A phenylalanine, set beside a proline in a loop between two strands, is the most distinctive residue at this site on the target, a winged helix-turn-helix transcriptional regulator from Streptomyces. The binder is a 94-residue minibinder. All structures and outcomes below are model predictions, and none has been checked by experiment.

Target sequence: MYATLGPQAARTFLAADTFDRDSPTRAVLGHVTNRWASLILAALTEGPYRYSALHHRIGGISQQMLSRNLKSLVGYGLVDRSKQANFPPHVTYTLTARGAELAEPLCALIHRVGAHAHELLQDQAESPTASKRHAPTSMTAEEGDPA

Starting binder: SRRERYRQRLINIFYALNQPSPDTTPEERAARARLWRAVRAGRPPYTPRMLELMARAEAAVRRLKRAGDGDPEERRAAERELREALREMAEEVQ

The two are predicted to dock like this:
């Protein structure tokens, strides 16, 4: 038990400044864990991708959002953008070592979300507040009987 | 070095894949991810079986290049062989 609480315990738990508004951790976290960045990192665990293939792989992402997130991930050194010399020269994206390190827990999270997704969506739909989120276009009487 | 050239050959095979493919199954994607992880880490198995599978994949890549867009039946056949070789390679790193 005490061996798990050594000097590395802060890295096993959360960095001390995690909840500080101006922390470096908070600044990077938003650019890594947003829905598009996390999906980009997850897709790149499958292998290298050209831009158009990555756009197709991630359904619903606009080219604007894909470009913005790739630029950010490359700037953080999590994604490598390079031309491949052994095939027609074109730009490909791959994970760096650090990018792969961060993608691993993100993939684990996405896997766990997928394992429970049906149940989570069903619970939300049956929630007492669900009707507020699906306000009907022609119904005004549903809020008249709160009991 | 020989190990660096071996790893580069595997990287080149991955770049020859036509991604995304609408008929790629989740199982096939997971297998590719396992193999790619090993390749990126610099530790794919260096065995006679892997060398055989790599030669099959490289032959399939050459068939893809020769077929181009003018022979769709040959292109599909070569793609199937490439995907099968990659699947078998993924089993070797498991």
């Amino acid at each position: 038990m005490y061996a798990t609480l050594g000097p590395q315990a802060a890295r096993t738990f959360l960095a001390a400044d995690t909840f500080d508004r101006d922390s470096p951790t908070r600044a990077v976290l938003g650019h890594v864990t947003n829905r598009w960045a996390s999906l980009i990192l997850a897709a790149l665990t499958e292998g290298p991708y050209r831009y158009s293939a990555l756009h197709h792989r991630i359904g619903g992402i606009s080219q604007q959002m894909l470009s913005r997130n790739l630029k950010s991930l490359v700037g953080y050194g999590l994604v490598d953008r390079s031309k491949q010399a052994n095939f027609p020269p074109h730009v490909t994206y791959t994970l760096t070592a650090r990018g792969a390190e961060l993608a691993e827990p993100l993939c684990a999270l996405i896997h766990r979300v997928g394992a429970h997704a049906h149940e989570l969506l069903q619970d939300q739909a049956e929630s007492p507040t669900a009707s507020k989120r699906h306000a009907p276009t022609s119904m005004t009487a549903e809020e008249g009987d709160p009991a | 070095s020989r190990r660096e050239r071996y790893r580069q050959r595997l990287i080149n095979i991955f770049y020859a894949l036509n991604q995304p493919s609408p008929d790629t199954t989740p199982e096939e994607r997971a297998a590719r991810a396992r193999l790619w992880r090993a390749v990126r880490a610099g530790r794919p198995p260096y065995t006679p079986r892997m060398l055989e599978l790599m030669a099959r994949a490289e032959a399939a890549v050459r068939r893809l290049k020769r077929a181009g867009d003018g022979d769709p039946e040959e292109r599909r056949a070569a793609e199937r062989e490439l995907r099968e070789a990659l699947r078998e390679m993924a089993e070797e790193v498991q």

Each round mutates the template, the best binder so far, and is judged against it.

## Round 1

Binder Arg3, in helix 1, goes to Glu, and loop residue Gln19 to Ser. The starting design has no reliable placement, so their original contacts are unknown.

The pair is predicted to stabilize the complex and becomes the template. Neither new side chain keeps hold of the target, so contacts do not explain the gain.

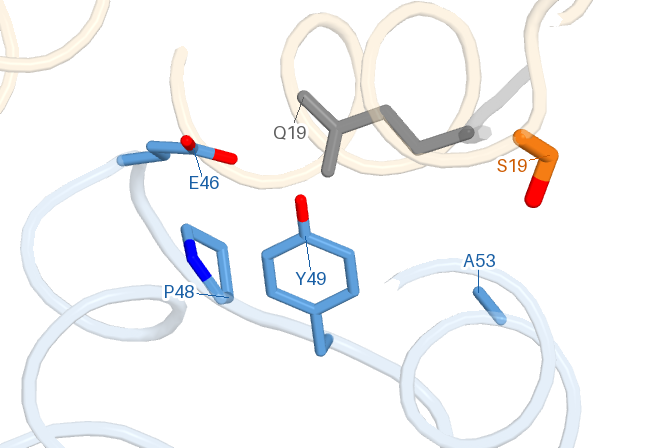
Gln19 to Ser near target Glu46, Pro48, Tyr49 and Ala53, with the old side chain gray, the new one orange and target residues blue. In every panel, a dashed line is a polar contact in that particular model; the text follows the consensus of the predictions, so the two can differ.

## Round 2

The mutations are Arg40 to Tyr in helix 2, Tyr46 to Asp in a loop and Lys65 to Ile in helix 3. Only Arg40 reaches the target, grazing Leu95 and Ala100.

Predicted affinity increases, and all three are carried forward. Tyr40 hydrogen-bonds to the target backbone at Leu44 and Leu95 and rests against Thr45, Leu95 and Ala100. The pose shifts, bringing binder Ile11 onto target Thr92 and Thr94. Asp46 and Ile65 make no lasting contact, so Tyr40 is the likeliest contributor, though it is not isolated: its ring suits a nonpolar patch, and its hydroxyl can bond to the backbone alongside.

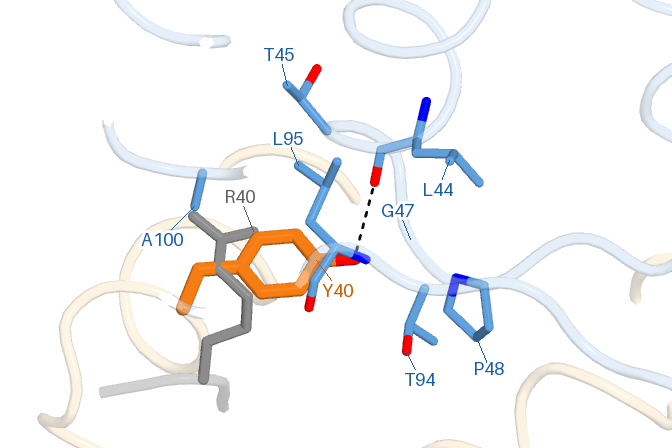
Arg40 to Tyr, with target Leu44, Thr45, Leu95 and Ala100.

## Round 3

Helix 1 takes Arg7 to Tyr, Asn12 to Asp and Phe14 to Met, alongside Tyr40 to Arg. In the template, Arg7 hydrogen-bonds to target Thr94 and the Leu95 backbone, Asn12 brushes Asn86, Phe14 lies against Pro48, and Tyr40 holds its new patch.

The variant ranks far lower and cannot be placed with confidence. Removing both Arg7 and Tyr40 probably strips the hydrogen bonds around target Leu95, but the four mutations cannot be separated.

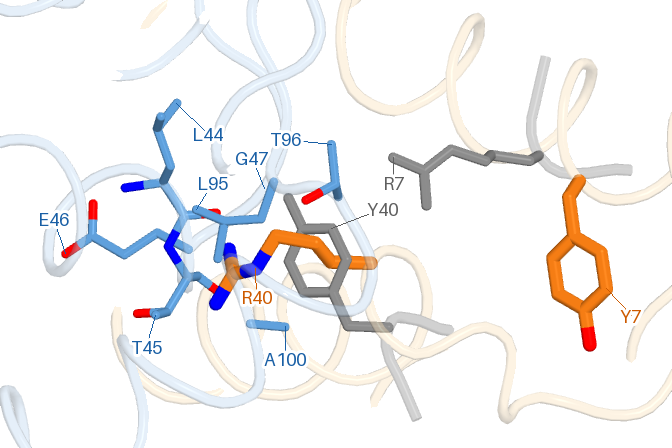
Tyr40 to Arg and Arg7 to Tyr, overlaid on the earlier pose, near target Leu44, Thr45, Leu95 and Ala100.

## Round 4

Arg29 to Gln is the only mutation. This helix 2 arginine lies against target Glu46 and Arg57, close to the latter's like charge.

The change is computed to be strongly unfavorable, leaving no dependable pose. Any relief from repulsion seems to count for less than having a long, positive side chain beside the acidic Glu46.

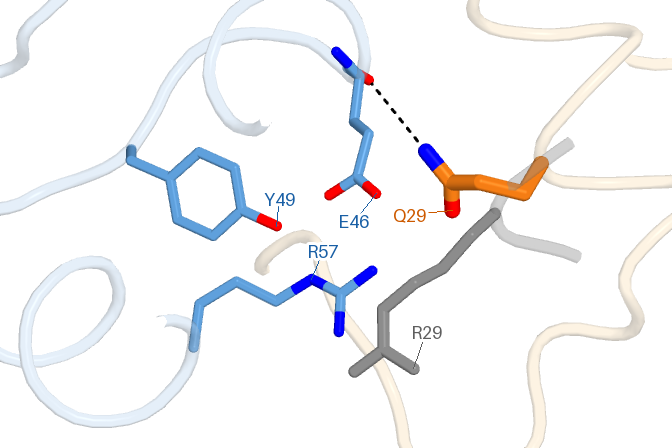
Arg29 to Gln, with target Glu46, Tyr49 and Arg57.

## Round 5

This round combines Asn12 to Gln, Pro20 to Gln, Tyr40 to Gln and Ile65 to Leu. Asn12 lightly touches target Asn86, loop residue Pro20 grazes Ala53, Tyr40 bridges Leu44 and Leu95, and Ile65 has no regular partner.

Predicted affinity decreases sharply, and the binder's position becomes uncertain. Glutamine can form hydrogen bonds but lacks tyrosine's reach and flat surface, making position 40 a plausible cause among several.

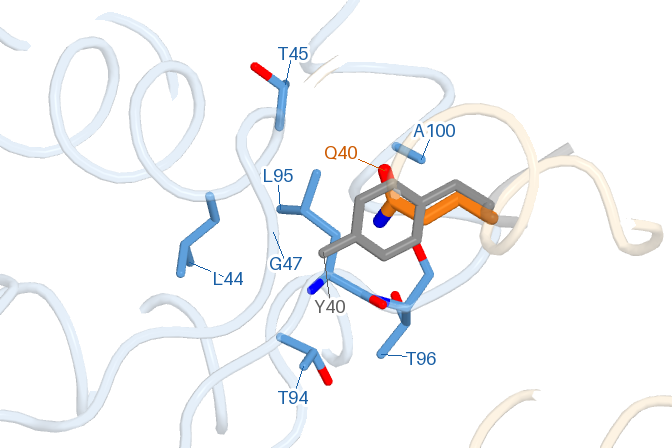
Tyr40 to Gln, overlaid on the earlier pose, with target Leu44, Thr45, Leu95 and Ala100.

## Round 6

Ser19, a loop residue in faint contact with target Arg50, goes to Trp.

This design is predicted to bind better and becomes the template. Trp19 itself makes no consistent contact, so the effect appears indirect. Binder Arg32 now meets target Gly47 and hydrogen-bonds to the Pro48 backbone, and binder Ala33 meets Glu46. Meanwhile, binder Ile11 leaves target Thr94, and Arg29 loses its packing with Glu46 and Arg57.

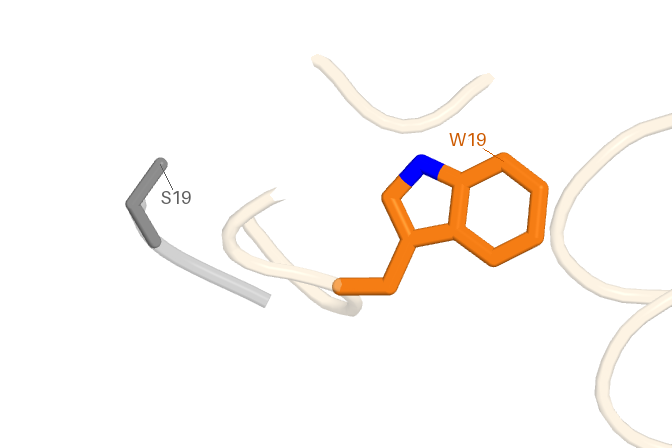
Ser19 to Trp, with the old binder overlaid on the new pose and no target residue near enough to draw.

## Round 7

Arg32 to Tyr replaces the helix 2 residue that touches target Gly47 and bonds to the Pro48 backbone.

The mutation is predicted to destabilize the complex greatly. Tyr32 finds no stable partner, binder Trp19 moves onto target Glu46 and Pro48, and Tyr40 loses its bond to Leu44. In this template, removing the arginine seems to let the tryptophan take its place, disturbing the fit farther along helix 2.

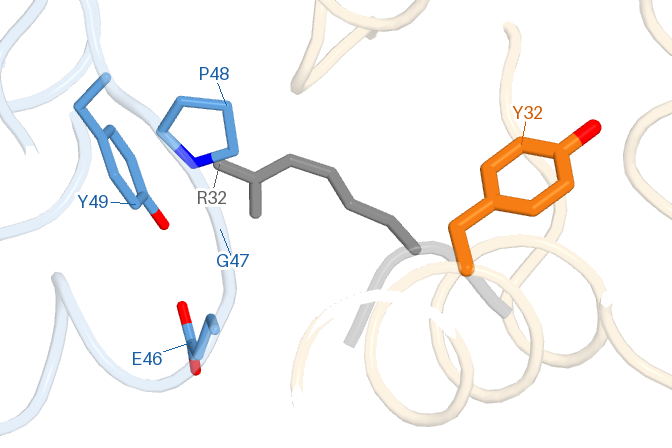
Arg32 to Tyr, with target Glu46, Gly47, Pro48 and Tyr49.

## Round 8

Arg7 goes to Ala, Tyr15 to Leu and Tyr40 to Phe. Arg7 forms a salt bridge with target Asp80 and a hydrogen bond with Thr94. Tyr15, in helix 1, nestles among target Arg50, Phe87, Pro88 and His90, while Tyr40 bonds to the Leu44 and Leu95 backbone.

The variant is predicted to bind far worse, with no trustworthy placement. Each mutation removes something potentially useful: a charge, a broad ring and a hydroxyl, respectively. Their individual costs remain unknown.

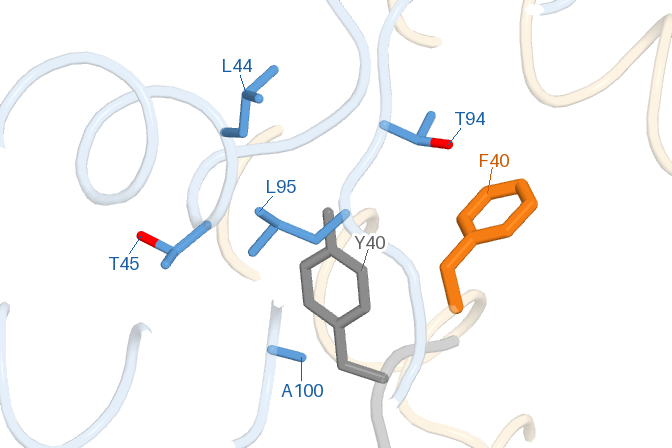
Tyr40 to Phe, overlaid on the earlier pose, with target Leu44, Thr45, Leu95 and Ala100.

## Round 9

The mutations are Tyr15 to Ile, Asn18 to Gly and Ile65 to Arg. Tyr15 sits between target Arg50 and the Phe87 loop, loop residue Asn18 hydrogen-bonds to Arg50, and Ile65 now leans on Phe87.

Together they are computed to be highly unfavorable. Ile15 contacts target Gln84, His90 and Thr92, Gly18 loses its hold, and Arg65 only skims Asn86. Target Arg50 and Phe87 both lose these binder partners, which probably explains much of the drop.

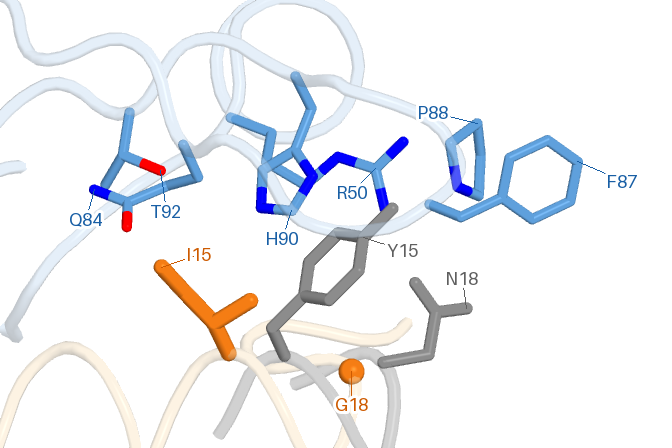
Tyr15 to Ile and Asn18 to Gly, with target Arg50, Gln84, Phe87, Pro88, His90 and Thr92.

## Round 10

Gln8 goes to Asn, Pro20 to Phe, Pro22 to Ile and Arg29 to Trp. Gln8, in helix 1, hydrogen-bonds to target Gln84. The loop's Pro20 rests on target Tyr49 and Ala53, and Pro22 on His56, while Arg29 sits near Arg57.

The design ranks much lower, and its pose is unresolved. Losing Arg29 echoes round 4, but shortening Gln8 or loosening the loop by removing its prolines could also matter.

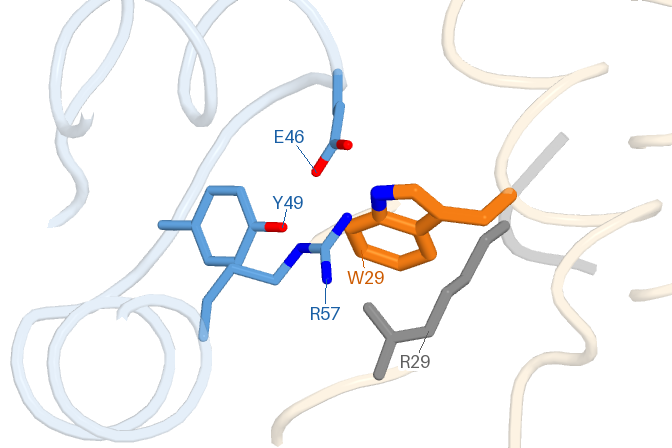
Arg29 to Trp, with target Glu46, Tyr49 and Arg57.

## Round 11

Arg32 to Tyr is paired with Arg66 to Lys in helix 3. Arg32 engages target Gly47 and Pro48; Arg66 has no persistent contact.

A large decrease in affinity is predicted. Neither new residue holds the target. As in round 7, binder Trp19 moves onto target Glu46 and Tyr40 loses its Leu44 bond, suggesting the same rearrangement, unrelieved by Lys66.

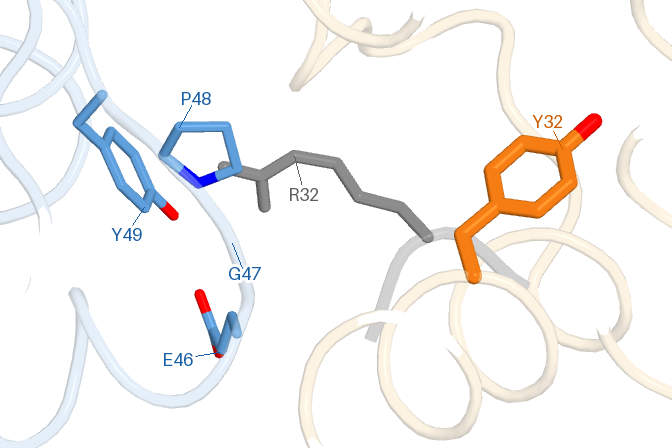
Arg32 to Tyr beside target Glu46, Gly47, Pro48 and Tyr49.

## Round 12

Trp19 to Ser accompanies Arg66 to Lys. Neither old residue contacts the target consistently.

The pair is predicted to bind worse. Both replacements also stay clear, while binder Trp36 leaves target Thr94 and Arg29 returns to Arg57. This fits round 6, where Trp19 helps indirectly with Arg32 present, although Lys66 may contribute.

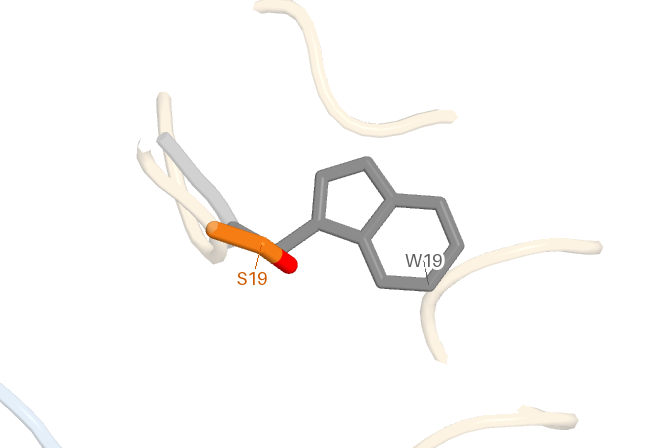
Trp19 to Ser, with no target residue close enough to show.

## Round 13

The mutations are Leu17 to Asn in helix 1, Trp19 to Ser and Thr24 to Ser in the loop, and Arg32 to Tyr. Only Arg32 has regular contacts, with target Gly47 and Pro48.

The combination is predicted to stabilize the complex and becomes the template. Ser19 grazes target Pro48 and Tyr32 brushes Thr45 and Glu46, while Asn17 and Ser24 stay clear. Elsewhere, binder Ile11 trades target Pro48 for Thr94, the Tyr15 backbone bonds to Arg50, and Pro20 reaches Glu46.

Ser19 and Tyr32 each appear in lower-ranked variants, yet here they coexist in a better one. Tyr32 may be acceptable once the bulky Trp19 is gone, though Asn17 and Ser24 could share the credit.

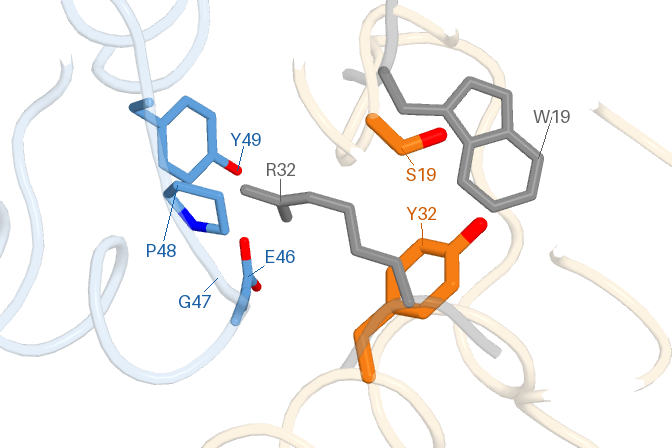
Arg32 to Tyr and Trp19 to Ser, with target Glu46, Gly47, Pro48 and Tyr49.

## Round 14

Ile11 goes to Leu, Pro22 to Lys and Arg37 to His. Ile11, in helix 1, covers target Gln84, Thr92 and Thr94, and Pro22 touches His56. Arg37, in helix 2, has no fixed partner.

Predicted affinity falls steeply, and no clear pose remains. Leucine's different branching may fit the strands poorly, or Lys22 may be unwelcome near target Arg57; neither is tested alone.

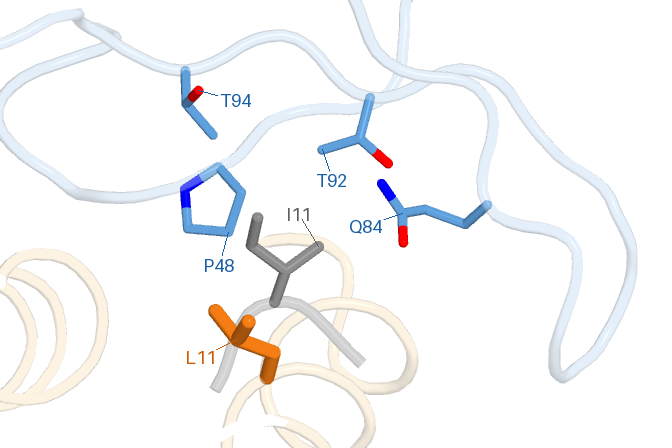
Ile11 to Leu, with target Pro48, Gln84, Thr92 and Thr94.

## Round 15

Gln8, which hydrogen-bonds to target Gln84, goes to Trp.

This mutation is computed to be very unfavorable. Trp8 lies against Gln84 without the hydrogen bond, while binder Pro22 leaves target His56 and Arg29 loses its packing with Glu46. The large ring probably nudges the binder out of position, in addition to breaking a polar pairing.

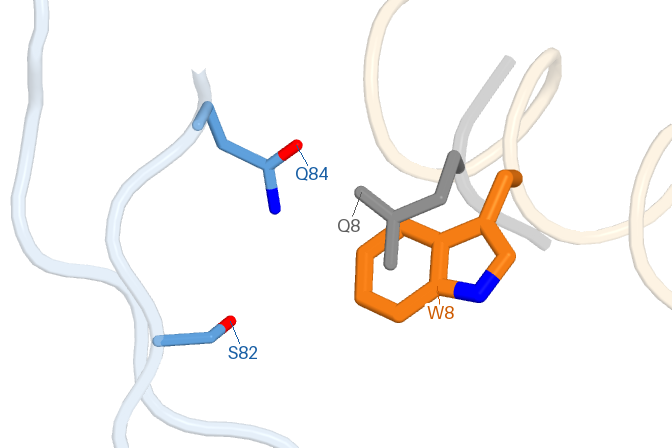
Gln8 to Trp, with target Ser82 and Gln84.

## Round 16

Asn18, now only just touching target Arg50, goes to Gln.

The variant ranks lower. Gln18 makes similarly light contact, but binder Ile65 loses target Phe87 and Ile11 picks up Pro48. The local contacts do not explain the decline; the longer side chain may alter how the loop sits.

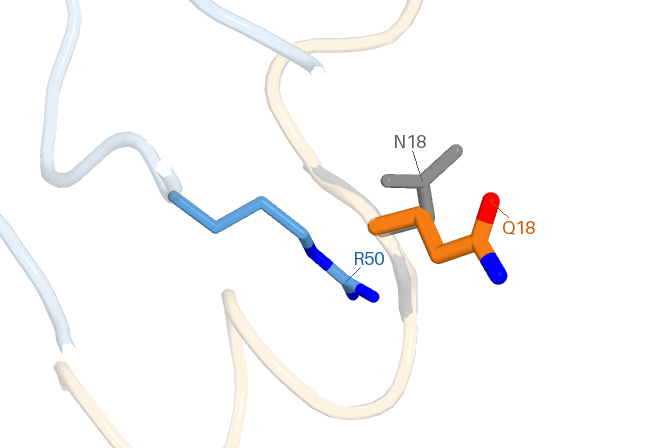
Asn18 to Gln, with target Arg50.

## Round 17

Asn18 goes to Trp, Pro20 to Glu and Ala33 to Leu. Asn18 skims target Arg50, Pro20 fits against Glu46, Gly47 and Tyr49, and Ala33, in helix 2, grazes Thr45 and Glu46.

The set is predicted to destabilize the complex severely, leaving the placement undetermined. Glu20 would bring negative charge beside target Glu46, and the other two add bulk, so repulsion and crowding are both plausible.

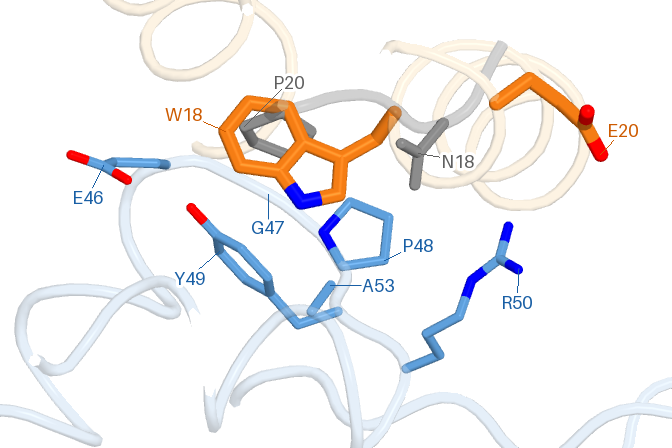
Pro20 to Glu and Asn18 to Trp, overlaid on the earlier pose, with target Glu46, Gly47, Tyr49 and Arg50.

## What the predictions favor

The round 13 design is the best overall, ranking far above the start with a confidently modelled interface. It carries Glu3, Asn17, Ser19, Ser24, Tyr32, Tyr40, Asp46 and Ile65.

Final binder: SREERYRQRLINIFYANNSPSPDSTPEERAAYARLWRAVYAGRPPDTPRMLELMARAEAAVRRLIRAGDGDPEERRAAERELREALREMAEEVQ

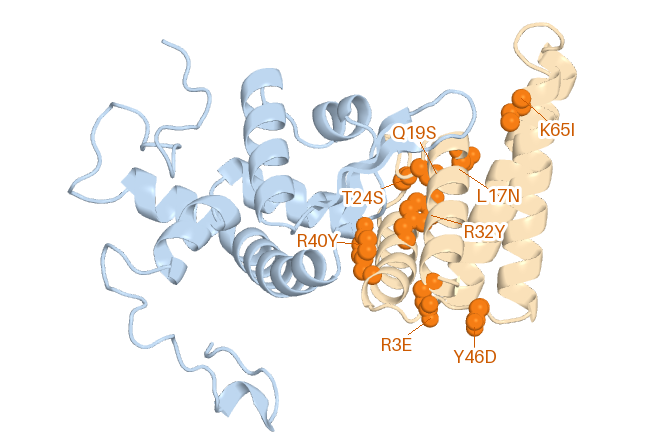
The final complex, with the target pale blue, the binder pale orange and side chains that differ from the start as orange spheres.

Along binder helix 1, the predictions favor alternating polar and nonpolar partners. Arg7 bonds to target Thr94 and the Leu95 backbone, Gln8 to Gln84, and Asn12 to Asn86. Branched Ile11 covers the target's strands, aromatic Phe14 meets Pro48, and Tyr15 lies against Arg50 and His90.

In helix 2, they favor positive Arg29, which forms a salt bridge with target Glu46 and a hydrogen bond with Tyr49 despite the nearby Arg57. Trp36 covers target Gly47 and Pro48, and Tyr40 offers both a ring for Leu95 and Ala100 and a hydroxyl for backbone bonding. Compact, rigid prolines at binder positions 20 and 22 suit target Tyr49 and His56, while nonpolar Val61 and Ile65 cover Phe87.

Single mutations argue against Gln at 29, Trp at 8, Gln at 18, and Tyr32 while Trp19 is present. Replacing Arg7, Ile11, Tyr15, Tyr40 or the two prolines also looks best avoided, although that evidence comes only from combined mutations.